Q: The target is the prophage-encoded Holliday junction resolvase RusA from Bacillaceae: MGIKLTIPGRCVPAVRMTQRSKYTKQAKRYLSYKQSVAIIARHKYKGEPIDDKLSVNLKVYLSGGNQGDIDNYFKSVTDACNKIIYKDDRQIVKAEMQKIECGKKDERVEVNFMRLE

The starting binder is an antibody Fv: VH: QVQLVESGGGVVRPGRSLRLSCAASGFTFSDYVMNWVRQAPGKGLEWVAYIVAPPDEAYYRDSVKGRFTISRDDSKNTLYLQMNSLRTEDTAVYYCARLLPGEDEDQLPVQSFDVWGLGTTVTVSS VL: DIVMTQSPLSLSVTPGEPASISCRSSQSLLFKGRQTELDWYLQKPGHSPQLLIYLLSNRLSGVPDRFSGSGSGTEYTLKISRVEAEDVGVYYCMQGLQIPPTFGQGTKLEIK

Predicted starting complex, target first:
Amino acid sequence: MGIKLTIPGRCVPAVRMTQRSKYTKQAKRYLSYKQSVAIIARHKYKGEPIDDKLSVNLKVYLSGGNQGDIDNYFKSVTDACNKIIYKDDRQIVKAEMQKIECGKKDERVEVNFMRLE
Amino acid sequence: QVQLVESGGGVVRPGRSLRLSCAASGFTFSDYVMNWVRQAPGKGLEWVAYIVAPPDEAYYRDSVKGRFTISRDDSKNTLYLQMNSLRTEDTAVYYCARLLPGEDEDQLPVQSFDVWGLGTTVTVSS
Amino acid sequence: DIVMTQSPLSLSVTPGEPASISCRSSQSLLFKGRQTELDWYLQKPGHSPQLLIYLLSNRLSGVPDRFSGSGSGTEYTLKISRVEAEDVGVYYCMQGLQIPPTFGQGTKLEIK
Repeated sequence: MGIKLTIPGRCVPAVRMTQRSKYTKQAKRYLSYKQSVAIIARHKYKGEPIDDKLSVNLKVYLSGGNQGDIDNYFKSVTDACNKIIYKDDRQIVKAEMQKIECGKKDERVEVNFMRLE
Repeated sequence: QVQLVESGGGVVRPGRSLRLSCAASGFTFSDYVMNWVRQAPGKGLEWVAYIVAPPDEAYYRDSVKGRFTISRDDSKNTLYLQMNSLRTEDTAVYYCARLLPGEDEDQLPVQSFDVWGLGTTVTVSS
Repeated sequence: DIVMTQSPLSLSVTPGEPASISCRSSQSLLFKGRQTELDWYLQKPGHSPQLLIYLLSNRLSGVPDRFSGSGSGTEYTLKISRVEAEDVGVYYCMQGLQIPPTFGQGTKLEIK
């Protein structure tokens, strides 16, 4: 039994940030997206952060346009959920990730966090 | 200069509707979570609703859910509150407010209102 | 909903003297073991509210250092080391931990 989140809208992929690059429009857009995802996660998951090892299934629904590497979408969502859904993202020991083509209105992220024994 | 200016308040009878607007300037509006907070005459502050930056997910206090709709138009830098089925207890000054932004990749989000508008008055009376 | 209770509801202070405002929450405001989601706001007469202190003890840029926030558990305090005439208004604590965010009733600060 996993924790399932649906995050509406187009996912913003993680960008690498340095002292200088964190002031770019790209970095600010990413930080804004993380804030929004974290708020959604806080609202949808009220429990204590999970302490077990995790398997994560991520589906990113995108409608054309410039697309980043799938691992940057994964990092974007899992970093936003860190300390909210689970204690430490190092608990993630298995991951499945997909980019899925869709219509503009259907852009979203579907993510499932599953405990492993 | 960061600024929020509300408009659209007025005097209406119970059961009627009003639409409030909040014009934002001096910052990248589409990057911010935006809120409505109200203050009844002589009373304290009461949070009403907020809307996250894309994907525009909205959250409401229970007493307004189903009657009020928060929305945003990022191309116009404008926040809206559609208020339907108004009641006398909705009488208040309505402020729009901006959520304090995150500064670093490693910071947990702050749930604090760093910029407030001037307010617009809604009076619901017979 | 988390109930925020302020005391006193009103205080009069001689200019230059310290002031202390208490806030109590109906439950801990510690978010997932990492940060205490308590803010302090000031509403000066005839004005919109303004943020003073966020996450328990962080002063917003431009707020004088005579304002300080502290607390633990469910008890929180805003201190003003030397009250000035410009500090007059109503002070609100707010919890940001849960939706809905909720405010205390307010504490009116006046000058004697």

Where do they meet?

A: Mainly along the target helix carrying S32, Q35, S36, I39, R42 and H43, and at the loop holding K83 and I84. All structures and binding effects here are computed predictions, not measurements. Binder residues are marked HC (heavy chain) or LC (light chain), and unmarked residues are the target's. Numbering is sequential along each chain. Each trial is compared with the parent sequence, the best design so far.

Q: What happens with HC D104E and LC F31L together?

A: HC D104 forms a salt bridge with K22, and LC F31 rests against R42 and I84. The pair is predicted to bind far worse and is dropped. HC E104 keeps the bridge, but LC L31 shifts to K83, and neighbouring LC K32 loses its hydrogen bonds to the G47 and I84 backbones. Removing the ring may unsettle this loop, though neither substitution is isolated.

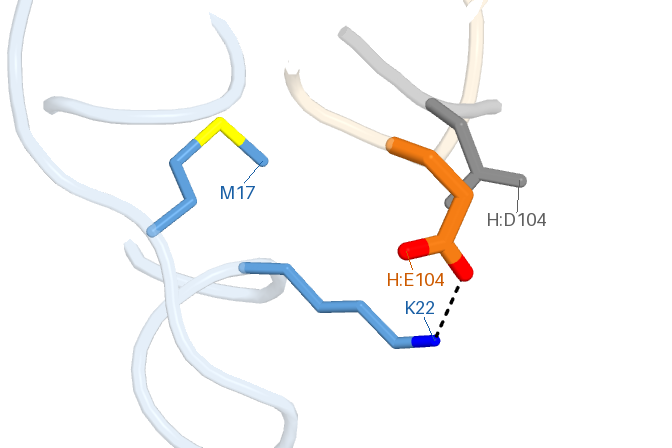
HC D104E near target M17 and K22, with the old side chain gray, the new one orange and target residues blue. In every panel, a dashed line is a polar contact in that particular model; a bond that most other predictions lack is treated as absent in the text.

Q: How about HC L108G?

A: The leucine lies against K83. The variant ranks lower, so leucine stays. Glycine makes no lasting target contact, and HC P109 trades Q35 for R42. Lost nonpolar surface and a looser backbone probably both contribute.

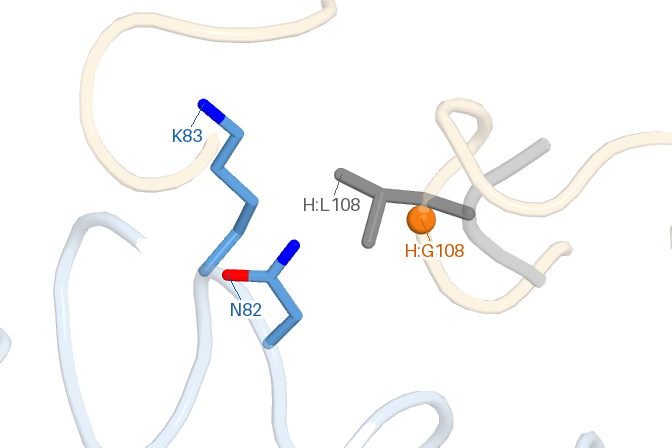
HC L108G beside target N82 and K83.

Q: And HC V33F?

A: The valine touches I39. Predicted affinity decreases, and the parent sequence stands. Phenylalanine reaches Q35 and S36 as well as I39, but the backbone hydrogen bond from HC L100 to Q35 is among the contacts lost. The ring may be too bulky to fit without displacing its neighbours.

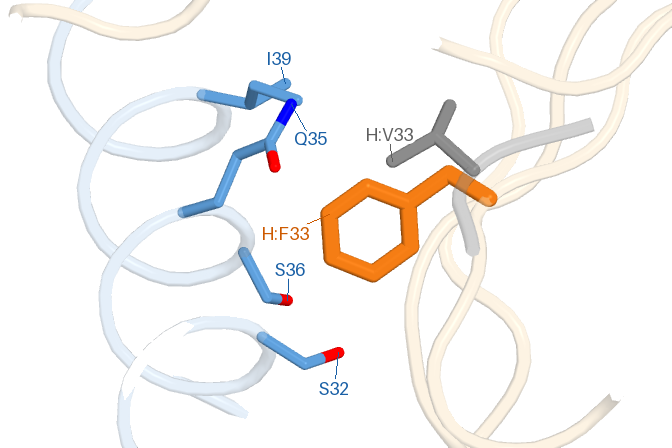
HC V33F with target S32, Q35, S36 and I39.

Q: What does combining HC D31G with LC G96E do?

A: HC D31 sits against S32 and makes a backbone hydrogen bond to it, while the LC G96 backbone bonds to R42. This combination is inferior by the score and is set aside. Both bonds disappear, and the new residues only graze the target. Either loss could explain the decline.

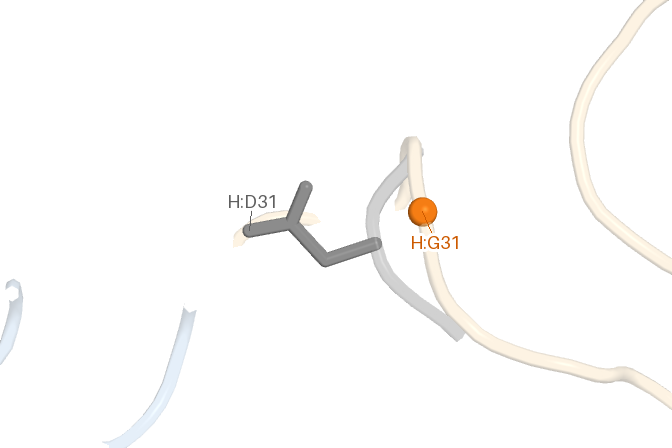
HC D31G, with the old binder overlaid on the new pose.

Q: What about HC G102P?

A: The glycine only brushes L31. With proline, the modelled interaction gets stronger, and this becomes the parent sequence. The ring settles against L31 and Q35, probably adding useful surface while stiffening the loop. The HC D104 bridge to K22 and the HC Q111 contact with R42 are lost, so neither seems essential.

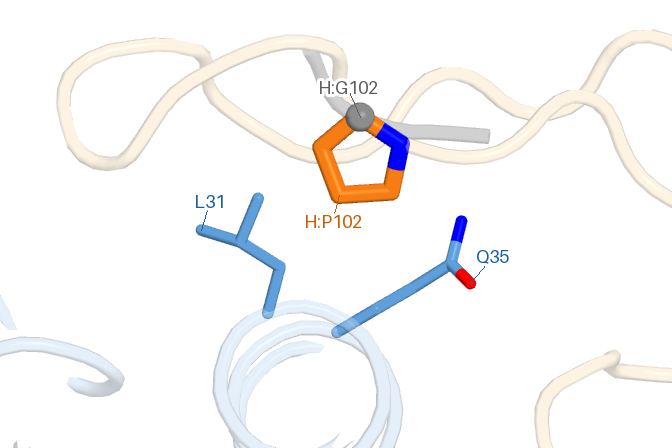
HC G102P beside target L31 and Q35.

Q: How does HC V52L fare?

A: The valine contacts S36 and I39. Leucine is predicted to bind better and joins HC G102P in the parent sequence. It keeps both contacts and extends to I40, while the HC P54 backbone gains a hydrogen bond to R29. The longer side chain likely covers the helix's hydrophobic patch more fully.

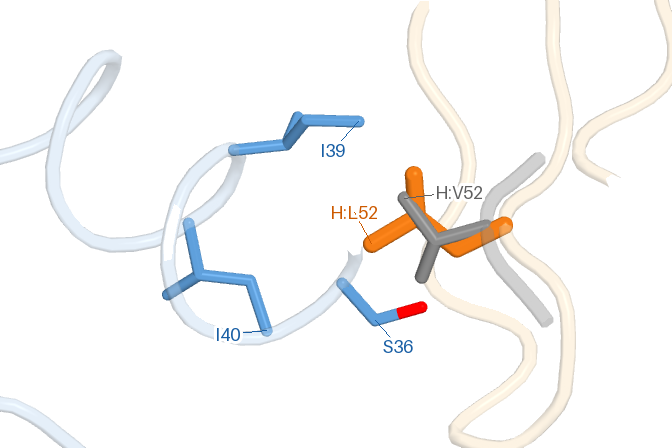
HC V52L with target S36, I39 and I40.

Q: What is the effect of HC P54H?

A: The proline makes that backbone bond to R29. The variant ranks about the same and is not adopted. Histidine lies against R29 and S32, but R29 loses its hydrogen bond with HC S30 and its salt bridge with HC D31. Gains and losses may cancel.

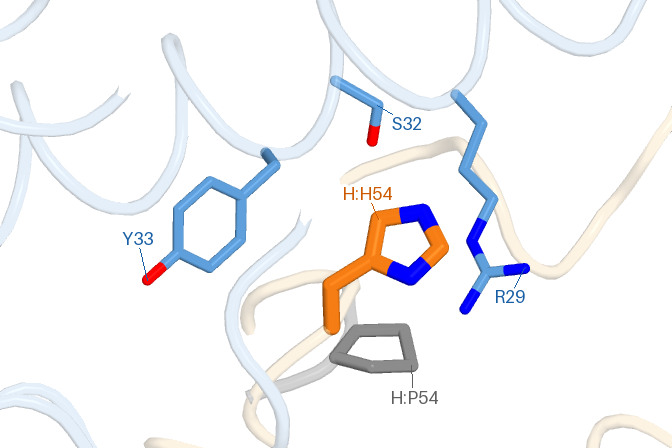
HC P54H near target R29, S32 and Y33.

Q: And LC I99N?

A: The isoleucine leans on H43. Predicted affinity is essentially unchanged, so the parent sequence stays. Asparagine still meets H43, suggesting that this contact tolerates a polar side chain. The backbone bonds from HC S30 and HC P54 to R29 vanish at no evident cost.

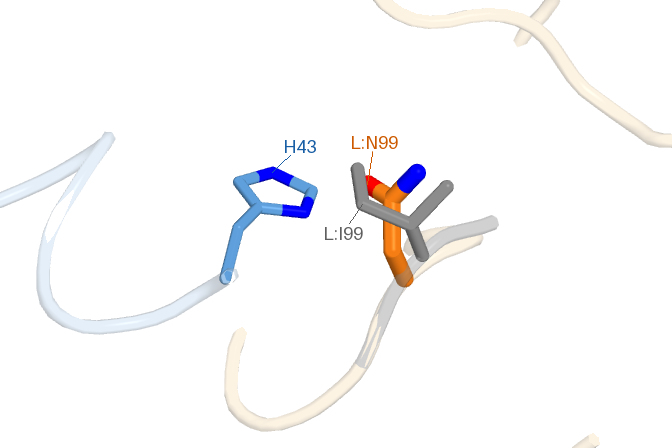
LC I99N beside target H43.

Q: What about LC I99L?

A: Starting from the same isoleucine contact with H43, this trial comes out level by the score and is not carried forward. Leucine also touches H43, while the HC P54 bond to R29 is lost. The exact side-chain shape seems to matter little here.

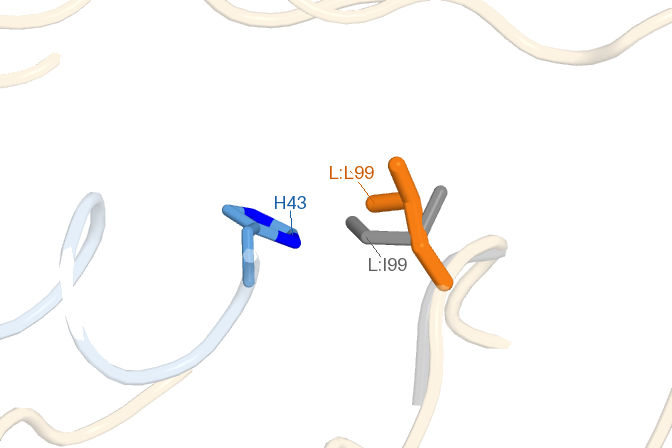
LC I99L beside target H43.

Q: What happens when HC P54H is paired with HC P55T?

A: HC P54 bonds to R29 through its backbone, and HC P55 touches P8. The pair is superior by the score, and both enter the parent sequence. Histidine contacts R29, S32 and Y33 and hydrogen-bonds to S32, while threonine spans P8 and I40. R29 again loses its polar links to HC S30 and HC D31, though HC D31 now rests against it.

Since histidine alone makes no clear difference, threonine appears necessary for the gain, by itself or in cooperation. Replacing both prolines may let the loop fit the target more closely.

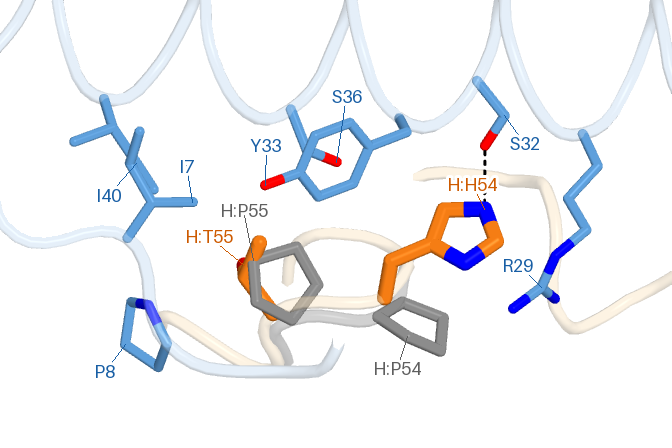
HC P54H and HC P55T with target residues including P8, R29, S32, Y33 and I40.

Q: How about HC P109G with LC F31Y?

A: HC P109 sits on A38, and LC F31 on R42 and I84. The modelled interaction holds about steady, and neither substitution is kept. Glycine makes a backbone hydrogen bond to R42, and tyrosine retains R42 but not I84. Salt bridges form from HC E105 to K34 and from HC D106 to K83, while HC E105 loses its M17 contact and backbone bond to K34. These exchanges may offset one another.

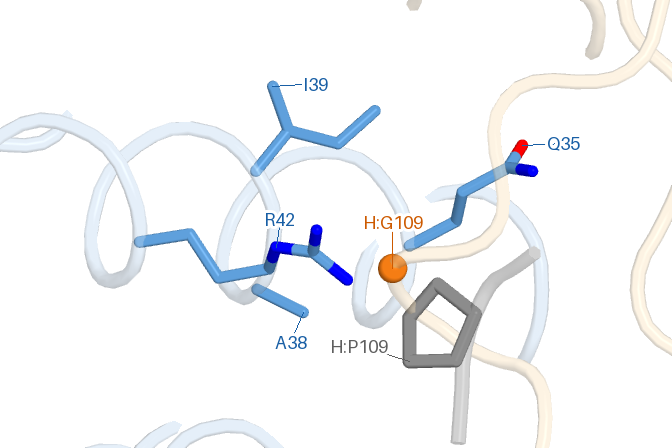
HC P109G with target Q35, A38, I39 and R42.

Q: What does HC V33A do?

A: In this parent sequence, the valine only skims Q35, S36 and I39. Alanine is predicted to bind about equally well, so valine remains. The shorter side chain has no persistent target contact, suggesting that this position now contributes little directly.

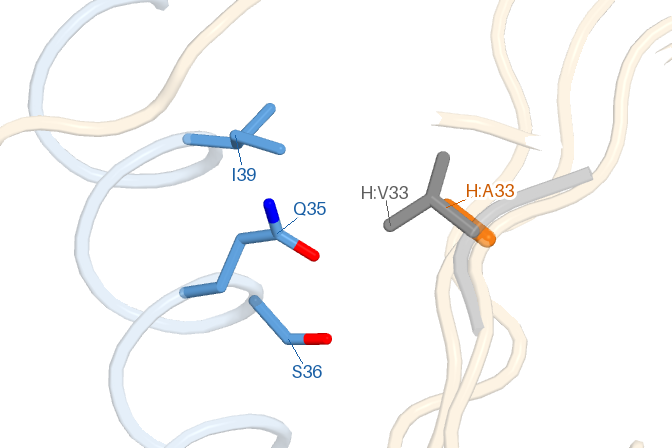
HC V33A near target Q35, S36 and I39.

Q: And HC Q111H?

A: The glutamine has only glancing contact with I39 and R42. The ranking hardly moves, and the parent sequence is retained. Histidine finds no stable partner on the target, but there is probably little to lose.

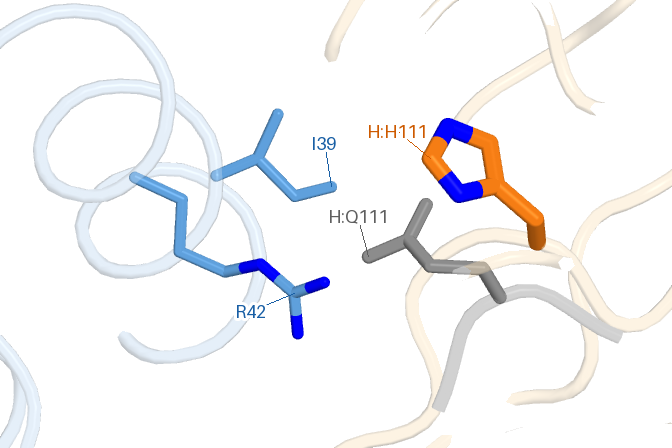
HC Q111H near target I39 and R42.

Q: What about HC Q111L?

A: It replaces the same glutamine at the fringe of I39 and R42. Predicted affinity stays much the same, and glutamine is kept. Leucine does not engage the target either, so added hydrophobicity apparently offers nothing here.

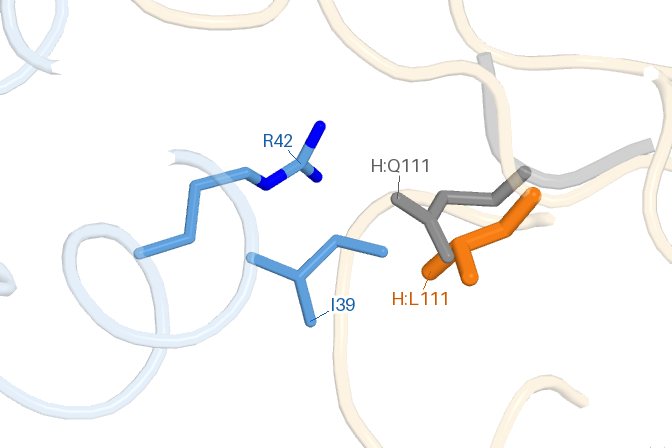
HC Q111L near target I39 and R42.

Q: How do HC V33M and LC F31E fare together?

A: HC V33 lightly touches Q35, S36 and I39, while LC F31 lies against R42 and I84. The modelled interaction gets weaker, and the pair is dropped. Methionine contacts I39, but Q35 loses its bond with HC L100 and its contact with HC P102, echoing the possible crowding by HC V33F. Glutamate holds no steady contact, despite the positive charge on R42. Either the added bulk or the missing ring could be responsible.

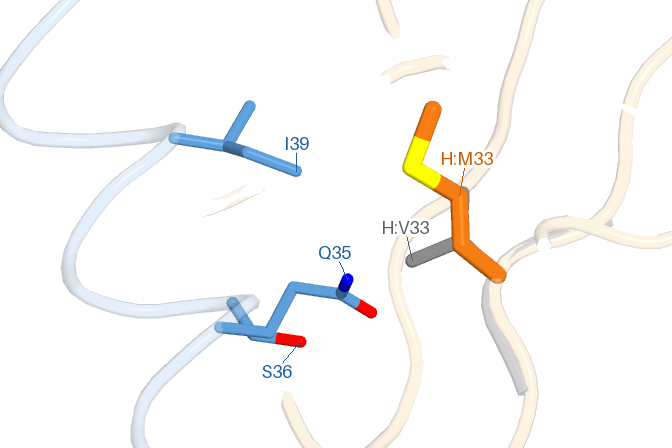
HC V33M with target Q35, S36 and I39.

Q: Which design ranks highest overall?

A: The one carrying HC V52L, HC P54H, HC P55T and HC G102P. It is predicted to bind far better than the start, with a confidently modelled interface.

Its sequence is: VH: QVQLVESGGGVVRPGRSLRLSCAASGFTFSDYVMNWVRQAPGKGLEWVAYILAHTDEAYYRDSVKGRFTISRDDSKNTLYLQMNSLRTEDTAVYYCARLLPPEDEDQLPVQSFDVWGLGTTVTVSS VL: DIVMTQSPLSLSVTPGEPASISCRSSQSLLFKGRQTELDWYLQKPGHSPQLLIYLLSNRLSGVPDRFSGSGSGTEYTLKISRVEAEDVGVYYCMQGLQIPPTFGQGTKLEIK

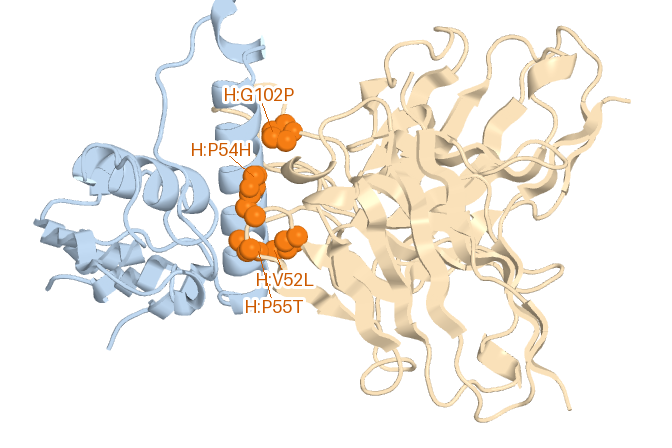
The final complex, with the target pale blue, the binder pale orange and side chains that differ from the start as orange spheres.

Q: What does this target want from a binder?

A: The predictions favor close coverage of its helix: proline at HC 102 against L31 and Q35, leucine at HC 52 against I39 and I40, and histidine with threonine at HC 54 and 55, reaching S32, Y33, P8 and I40. They also favor keeping leucine at HC 108, by K83 and I84.

Paired substitutions suggest, less firmly, keeping an aromatic ring at LC 31 against R42, aspartate at HC 31 by S32, and glycine at LC 96. The backbones of LC G96 and LC L97 hold R42, alongside a salt bridge from LC E37.

LC 99 and HC 111 tolerate the substitutions tried without benefit. The predictions argue against bulk at HC 33 and glycine at HC 108, and extra contact seems unhelpful when it costs the HC L100 backbone bond to Q35.